Substitutions in a nanobody against a Weissella minor DUF3467 protein

Our target is the DUF3467 domain-containing protein from Weissella minor: MGMKIEKTTQFSADLKIDEESTSFVTFSGTVDADGKPNVNFYISDMAIYMAHTNEFMSAFTKFQSEVFDYSNEMLKKETPSKEA

Our starting nanobody, numbered sequentially rather than by an antibody scheme, is: QVQLVESGGGLVQAGDSLRVSCAGSGFFSDFNRMGWFRQAPGKEREFVASISRRGRTDYADSVRGRFTISRDNAESMMYLQMNSLKPEDTAVYYCAAMSLVMFSPRSESAYDYWGQGTQVTVSS

Folding the sequences together gives this model.
């Protein structure tokens, strides 16, 4: 059988207290060749996270929307028909 | 609870000046960056200007040199001084605030809190 080239789209964002600080949360996401989304976060400073949980939830919702919107648009244009 | 309220809009003639204000409550001094956006009828809302907690400013090319953003954390106020107004500046002007940094400050997605807007109309 022939070669199949698969592509994965990567998403990332750093969440910071201000423009000069290091991030206290990192968001990551992927959309694979089949359009399947995946979204994760990693908390690098728990004390800052605990002080800003409402803002974290708002930021994560926005990040998720970016990944899921990309997945939805990809699925509208193309649906892989391999093992259905 | 954070609330942002714009004021100072009105009807002016081309070439006039106008200052719009944004009054904040709650955690005003904690906002990393605040900004002004505007929306003309039938158009998408667009970035106008922003100012960081430390006073660093950014302006859209269309207003640079004519508009000045400023921020008074002690009085919980932000201002936009609009000089040399043009009919193209006619829009509803919204103030916005960014609590944490994640997206570009020119993007609407970067801002967590929004006012309800004030109308600025510039007649020719």
């Amino acid at each position: 059988m022939g070669m199949k080239i698969e592509k994965t789209t990567q998403f990332s964002a750093d969440l910071k207290i201000d423009e000069e600080s290091t991030s206290f949360v990192t968001f990551s996401g992927t959309v694979d060749a089949d359009g399947k989304p995946n979204v994760n976060f990693y908390i690098s400073d728990m004390a800052i996270y605990m002080a800003h949980t409402n803002e974290f939830m708002s930021a994560f919702t926005k990040f998720q929307s970016e990944v899921f919107d990309y997945s939805n648009e990809m699925l509208k244009k193309e649906t892989p028909s391999k093992e259905a | 609870q954070v609330q942002l309220v714009e004021s100072g809009g009105g009807l002016v003639q081309a070439g006039d000046s106008l200052r719009v204000s944004c009054a904040g409550s709650g955690f005003f001094s904690d906002f990393n960056r605040m900004g002004w956006f505007r929306q003309a009828p039938g158009k998408e809302r667009e970035f106008v200007a922003s100012i960081s907690r430390r006073g660093r400013t950014d302006y859209a090319d269309s207003v640079r040199g004519r508009f000045t953003i400023s921020r008074d954390n002690a009085e919980s106020m932000m201002y936009l001084q609009m000089n040399s107004l043009k009919p193209e500046d006619t829009a509803v002007y919204y103030c916005a605030a960014m609590s944490l940094v994640m997206f570009s400050p020119r993007s609407e997605s970067a801002y967590d809190y929004w006012g309800q807007g004030t109308q600025v109309t510039v007649s020719s």

All structures and binding effects here are computed predictions, untested by experiment.

We begin with F103G, which removes an aromatic side chain from the binder's CDR3. The starting design has no reliable pose, so we cannot say what F103 touches. Relative to that design, F103G makes the predicted interaction stronger. The glycine only grazes target D14, so perhaps losing bulk or gaining flexibility lets the loop settle. This candidate becomes the current lead.

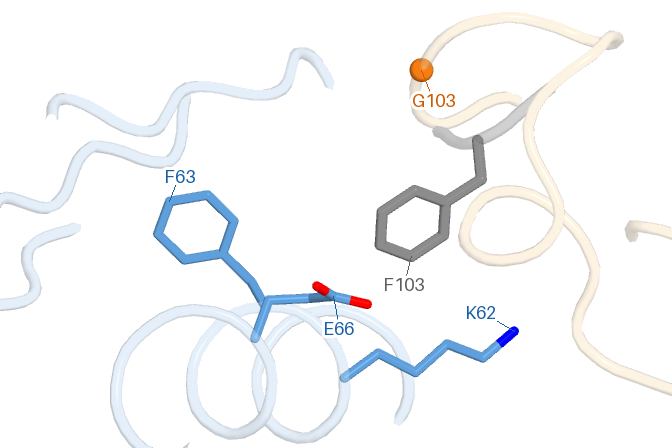
F103G is shown with the old side chain in gray, the new residue in orange, and target K62, F63 and E66 in blue. The close-ups each come from a single predicted structure, whose polar contacts are dashed; the text goes by what most predictions agree on, which may be fewer bonds.

In CDR1, N32A replaces an asparagine that hydrogen-bonds to the backbone of target I17 and rests against D18. On this prediction, the substitution would make binding stronger. Alanine keeps just a glancing contact with I17, so the contacts alone do not explain the gain. We carry it forward.

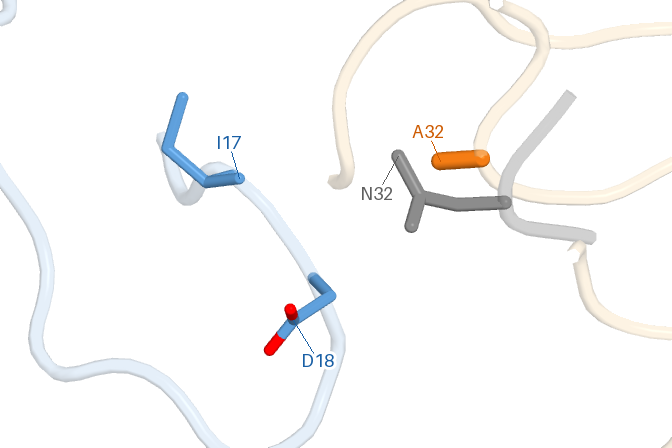
N32A is shown beside target I17 and D18.

Back in CDR3, M102V replaces a methionine lying against target A13, L15, F27 and A59. In the model, this appears to compromise binding severely. No reliable pose remains, possibly because the short, branched valine cannot reach into that hydrophobic patch. We keep methionine.

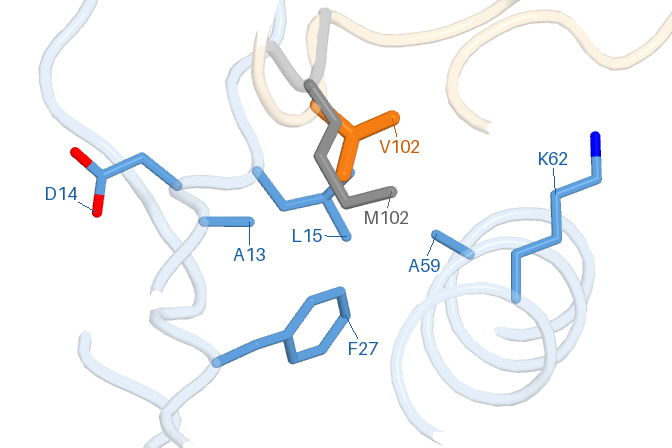
M102V is shown with target A13, L15, F27 and A59.

Nearby, L100I changes a binder leucine that contacts target L15, I17, F24, H52 and E55. Compared with the current lead, the predicted interaction is weaker. Isoleucine loses I17, and binder M102 loses A13, L15 and F27, although binder R56 gains a salt bridge to target E19. Branching closer to the backbone probably disturbs the loop's hydrophobic fit. Leucine stays.

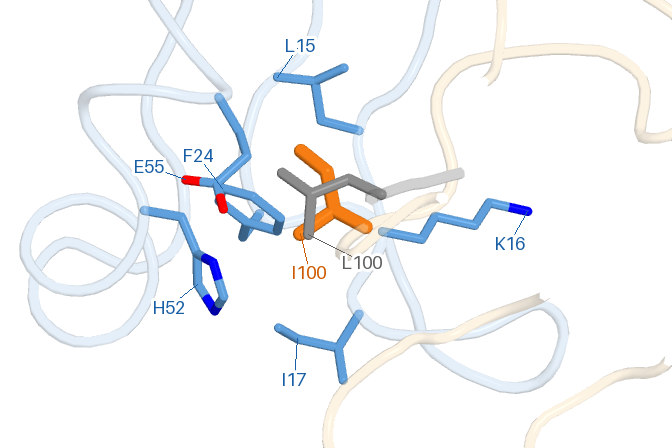
L100I is shown with target L15, I17, F24, H52 and E55.

Now we pair L100I with A110D, changing that same leucine and a CDR3 alanine that brushes target K62. On this prediction, the pair would weaken binding. Isoleucine again misses target I17, and the aspartate forms no salt bridge with K62. Poorer packing may again contribute, and neither substitution is kept.

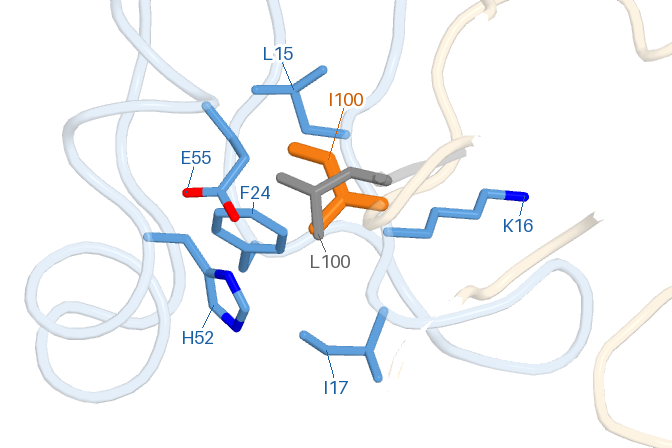
L100I, from the candidate also carrying A110D, is shown with target L15, I17 and F24.

M98A shortens a CDR3 methionine that has no lasting contact with the target. In the model, it appears to boost binding greatly. Alanine makes no lasting contact either. Elsewhere, binder S52 gains contact with target E19, while contacts with target E20 and L15 are lost. These shifts do not explain the gain, which might come from how the loop sits on the nanobody itself. A98 joins the current lead.

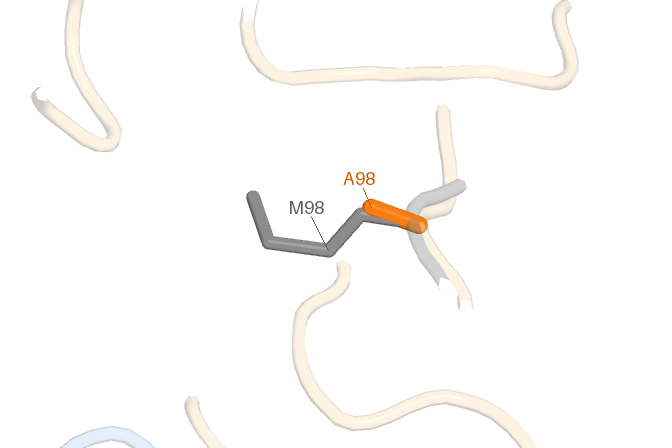
M98A is shown with no target residue close enough to draw.

The next candidate combines M102L and Y111M in CDR3. Here M102 touches target A13, F27 and A59, and the backbone of Y111 hydrogen-bonds to target K62. Relative to the current lead, the pair strengthens the predicted interaction. Leucine sits against L15, F27, A59 and K62, and M111 keeps the backbone bond. New hydrogen bonds link binder G103, S109 and A110 to target D14, E66 and K62, respectively, while S109 gives up its backbone bond to K62. Leucine may seat the loop better, but we cannot divide the credit. Both go forward.

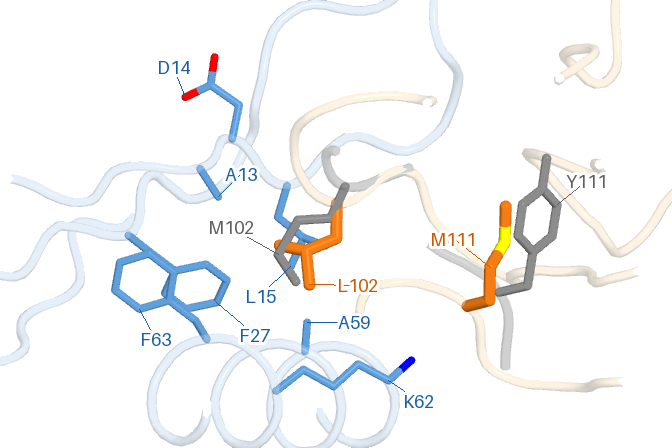
M102L and Y111M are shown with target L15, F27, A59 and K62.

Consider S109K with M111Q. Binder S109 hydrogen-bonds to target E66, and M111 holds K62 through its backbone. On this prediction, binding would be about the same. Lysine forms salt bridges with target E66 and D69, and glutamine keeps the backbone bond, but binder A110 loses its bond to K62. The gains and losses may cancel, and the current lead stands.

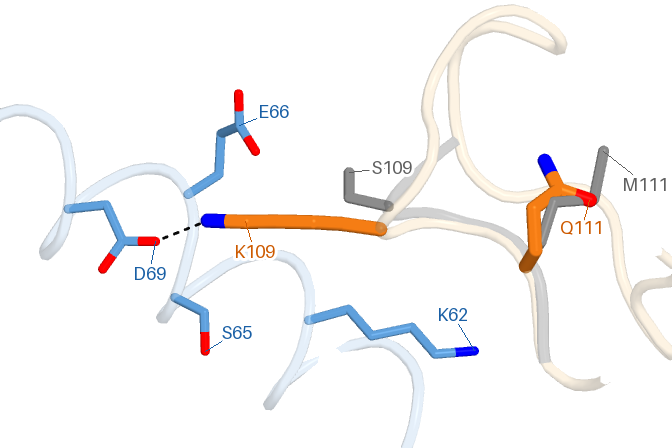
S109K and M111Q are shown with target K62, E66 and D69.

L100N puts an amide in place of the binder leucine now touching target L15, I17, F24 and E55. In the model, this appears to compromise binding severely. The nanobody no longer finds a dependable pose. Asparagine is close to leucine in size, so its polarity is the likely problem on this largely oily surface. We keep leucine.

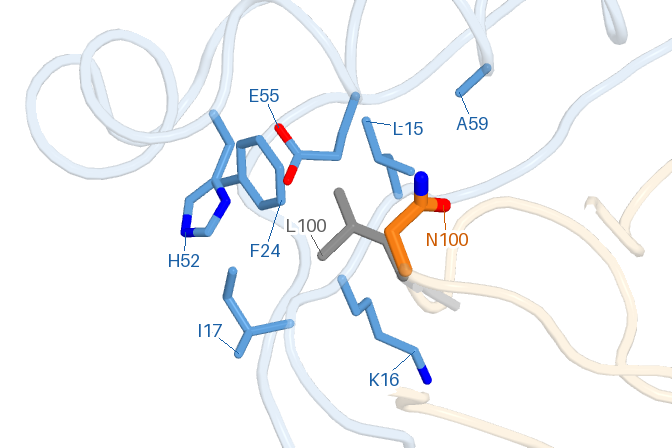
L100N is laid onto the earlier design's pose, beside target L15, I17, F24 and E55.

With L102F, an aromatic ring replaces the binder leucine contacting target L15, F27, A59 and K62. Against the current lead, the predicted interaction is weaker. Phenylalanine keeps those neighbors and adds A13 and F63, yet binder R54 loses its salt bridge to target D18, and binder S109 its hydrogen bond to E66. The ring may be accommodated at the expense of polar contacts elsewhere, and we leave it behind.

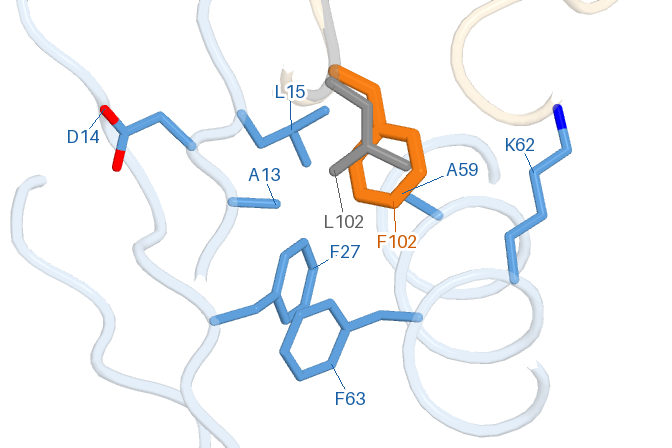
L102F is shown with target A13, L15, F27, A59, K62 and F63.

A110V enlarges the binder alanine whose backbone hydrogen-bonds to target K62. On this prediction, it would make binding weaker. Valine only skims K62, and the backbone bonds from binder positions 110 and 111 both disappear. It plausibly shifts this stretch of loop without offering anything in return. Alanine stays.

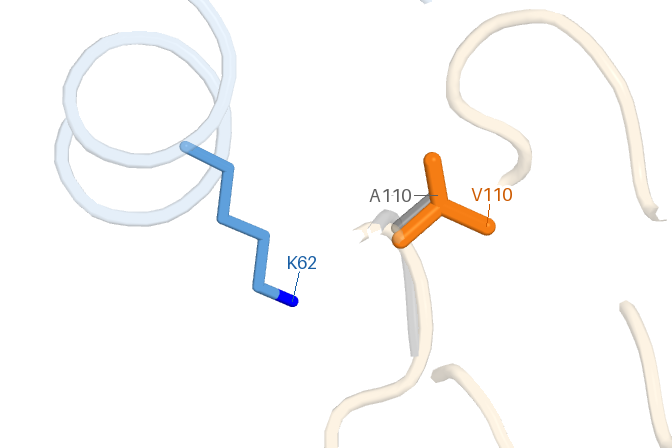
A110V is shown beside target K62.

Returning to CDR1, A32K replaces an alanine that lightly touches target I17 and D18. In the model, it appears to compromise binding badly. Lysine grazes I17, D18 and E19 without forming a salt bridge, while binder L100 loses target L15, I17 and F24. Since alanine also outperforms asparagine, this position probably favors a small residue that leaves CDR3 undisturbed. We keep alanine.

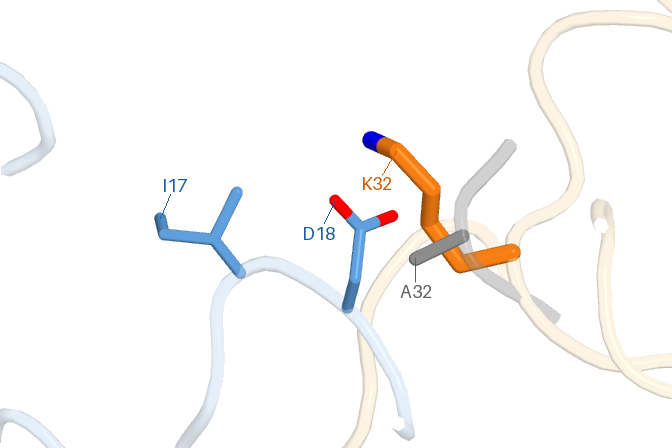
A32K is shown beside target I17 and D18.

A110Y puts tyrosine where the binder's alanine makes its backbone bond to target K62. Relative to the current lead, the predicted interaction is neither clearly stronger nor weaker. Tyrosine lies against K62 and hydrogen-bonds to target E66. The backbone bonds to K62 vanish, as with valine, but here the new side-chain contacts may compensate. The current lead is unchanged.

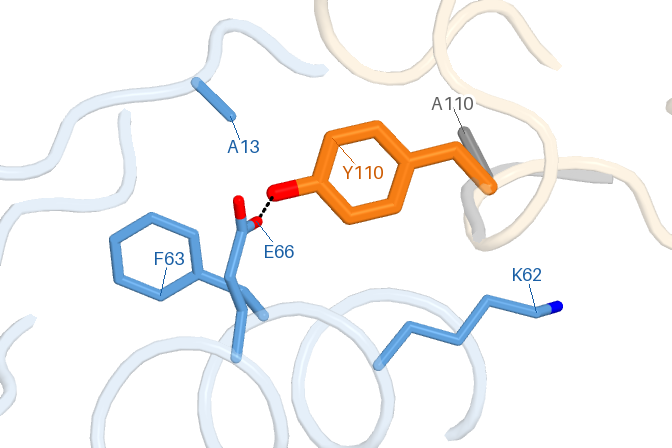
A110Y is shown with target A13, K62, F63 and E66.

Next come R33Y in CDR1 and D112F in CDR3, replacing residues that form salt bridges with target E19 and K62, respectively. On this prediction, the pair would make binding much weaker. Tyrosine touches and hydrogen-bonds to E19, while phenylalanine rests on target S58 and A59. The hydrogen bonds to target D14 and E66 are lost. Binder R54 and R56 gain salt bridges, but these apparently cannot replace the original charge pairs. We cannot blame either substitution alone, and we keep neither.

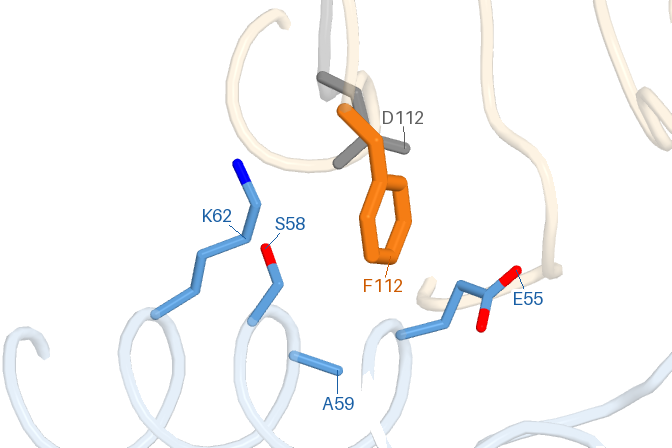
D112F, from the candidate also carrying R33Y, is shown with target S58, A59 and K62.

L102R brings a positive charge to the binder position nestled among target L15, F27, A59 and K62. In the model, it appears to weaken binding sharply. Arginine still touches L15 and A59, but loses F27 and sits near the positive K62. Charge repulsion and a poor match to the hydrophobic patch are the likely costs. Leucine remains.

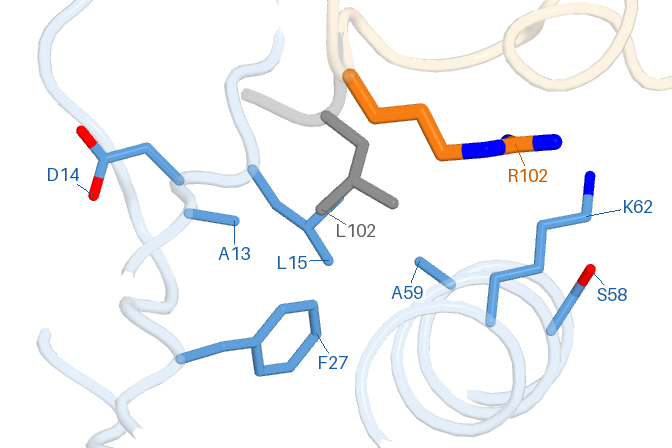
L102R is shown with target L15, F27, A59 and K62.

Now take S52N with D112Y. In CDR2, S52 touches target E19 and hydrogen-bonds to E20, while binder D112 pairs with target K62. Compared with the current lead, the predicted interaction is far weaker. Asparagine keeps the E19 contact but loses the E20 bond, and tyrosine lies on target S58 with no salt bridge. Either loss could matter, and neither substitution goes forward.

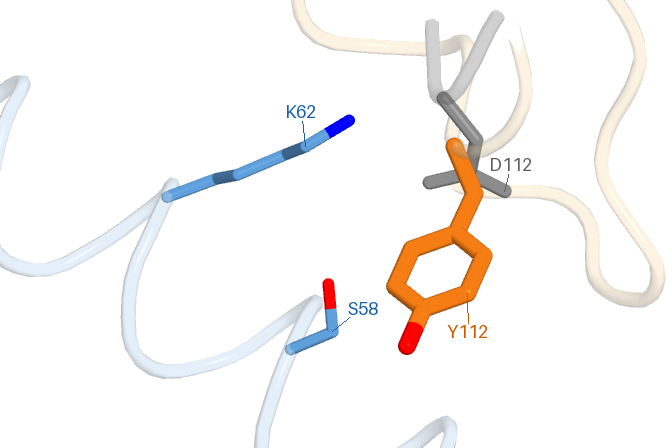
D112Y, from the candidate also carrying S52N, is shown with target S58 and K62.

A110D with D112Q moves a negative charge along CDR3. Both old residues hold target K62, A110 through its backbone and D112 through a salt bridge. On this prediction, binding would be much weaker. D110 takes over the salt bridge, and Q112 just brushes target E55. Binder L102 loses contact with K62, and the hydrogen bonds to target D14 and E66 go too, suggesting that the placement of the charge matters. We keep neither.

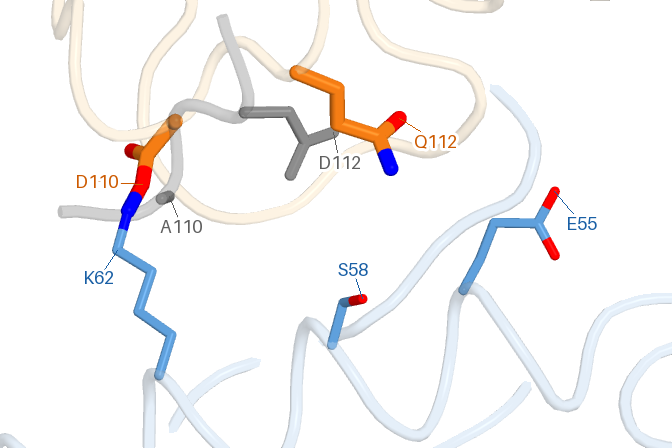
A110D and D112Q are shown with target E55, S58 and K62.

The best design overall carries N32A, M98A, M102L, F103G and Y111M. It has a confidently modeled interface and is predicted to bind far better than the start. Its sequence is: QVQLVESGGGLVQAGDSLRVSCAGSGFFSDFARMGWFRQAPGKEREFVASISRRGRTDYADSVRGRFTISRDNAESMMYLQMNSLKPEDTAVYYCAAASLVLGSPRSESAMDYWGQGTQVTVSS

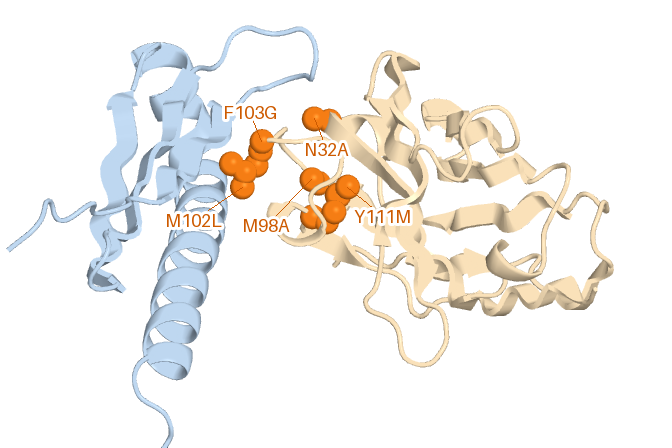
The whole final complex is shown with the target in pale blue, the binder in pale orange, and side chains that differ from the start as orange spheres.

So what does this target want? The predictions favor a hydrophobic center built on CDR3, with L100 against target L15, I17 and F24, and L102 against target L15, F27 and A59. Alongside them, binder V101 and G103 make backbone hydrogen bonds with target K16 and D14.

Around that center, they favor complementary polar groups. Binder R33, R53 and R54 meet the target's acidic loop at D18 and E19, and binder S52 hydrogen-bonds to E20. On the target's helix, K62 pairs with binder D112 and the backbone at 110 and 111, while E66 accepts a hydrogen bond from binder S109.

They also favor small residues at binder positions 32, 98 and 103, where side chains add little direct contact. They disfavor isoleucine or asparagine at 100, valine, phenylalanine or arginine at 102, lysine at 32 and valine at 110. D112 looks worth keeping, though it is only ever replaced alongside another substitution. In these models, an added contact is seldom worth disturbing the fit of the rest of the loop.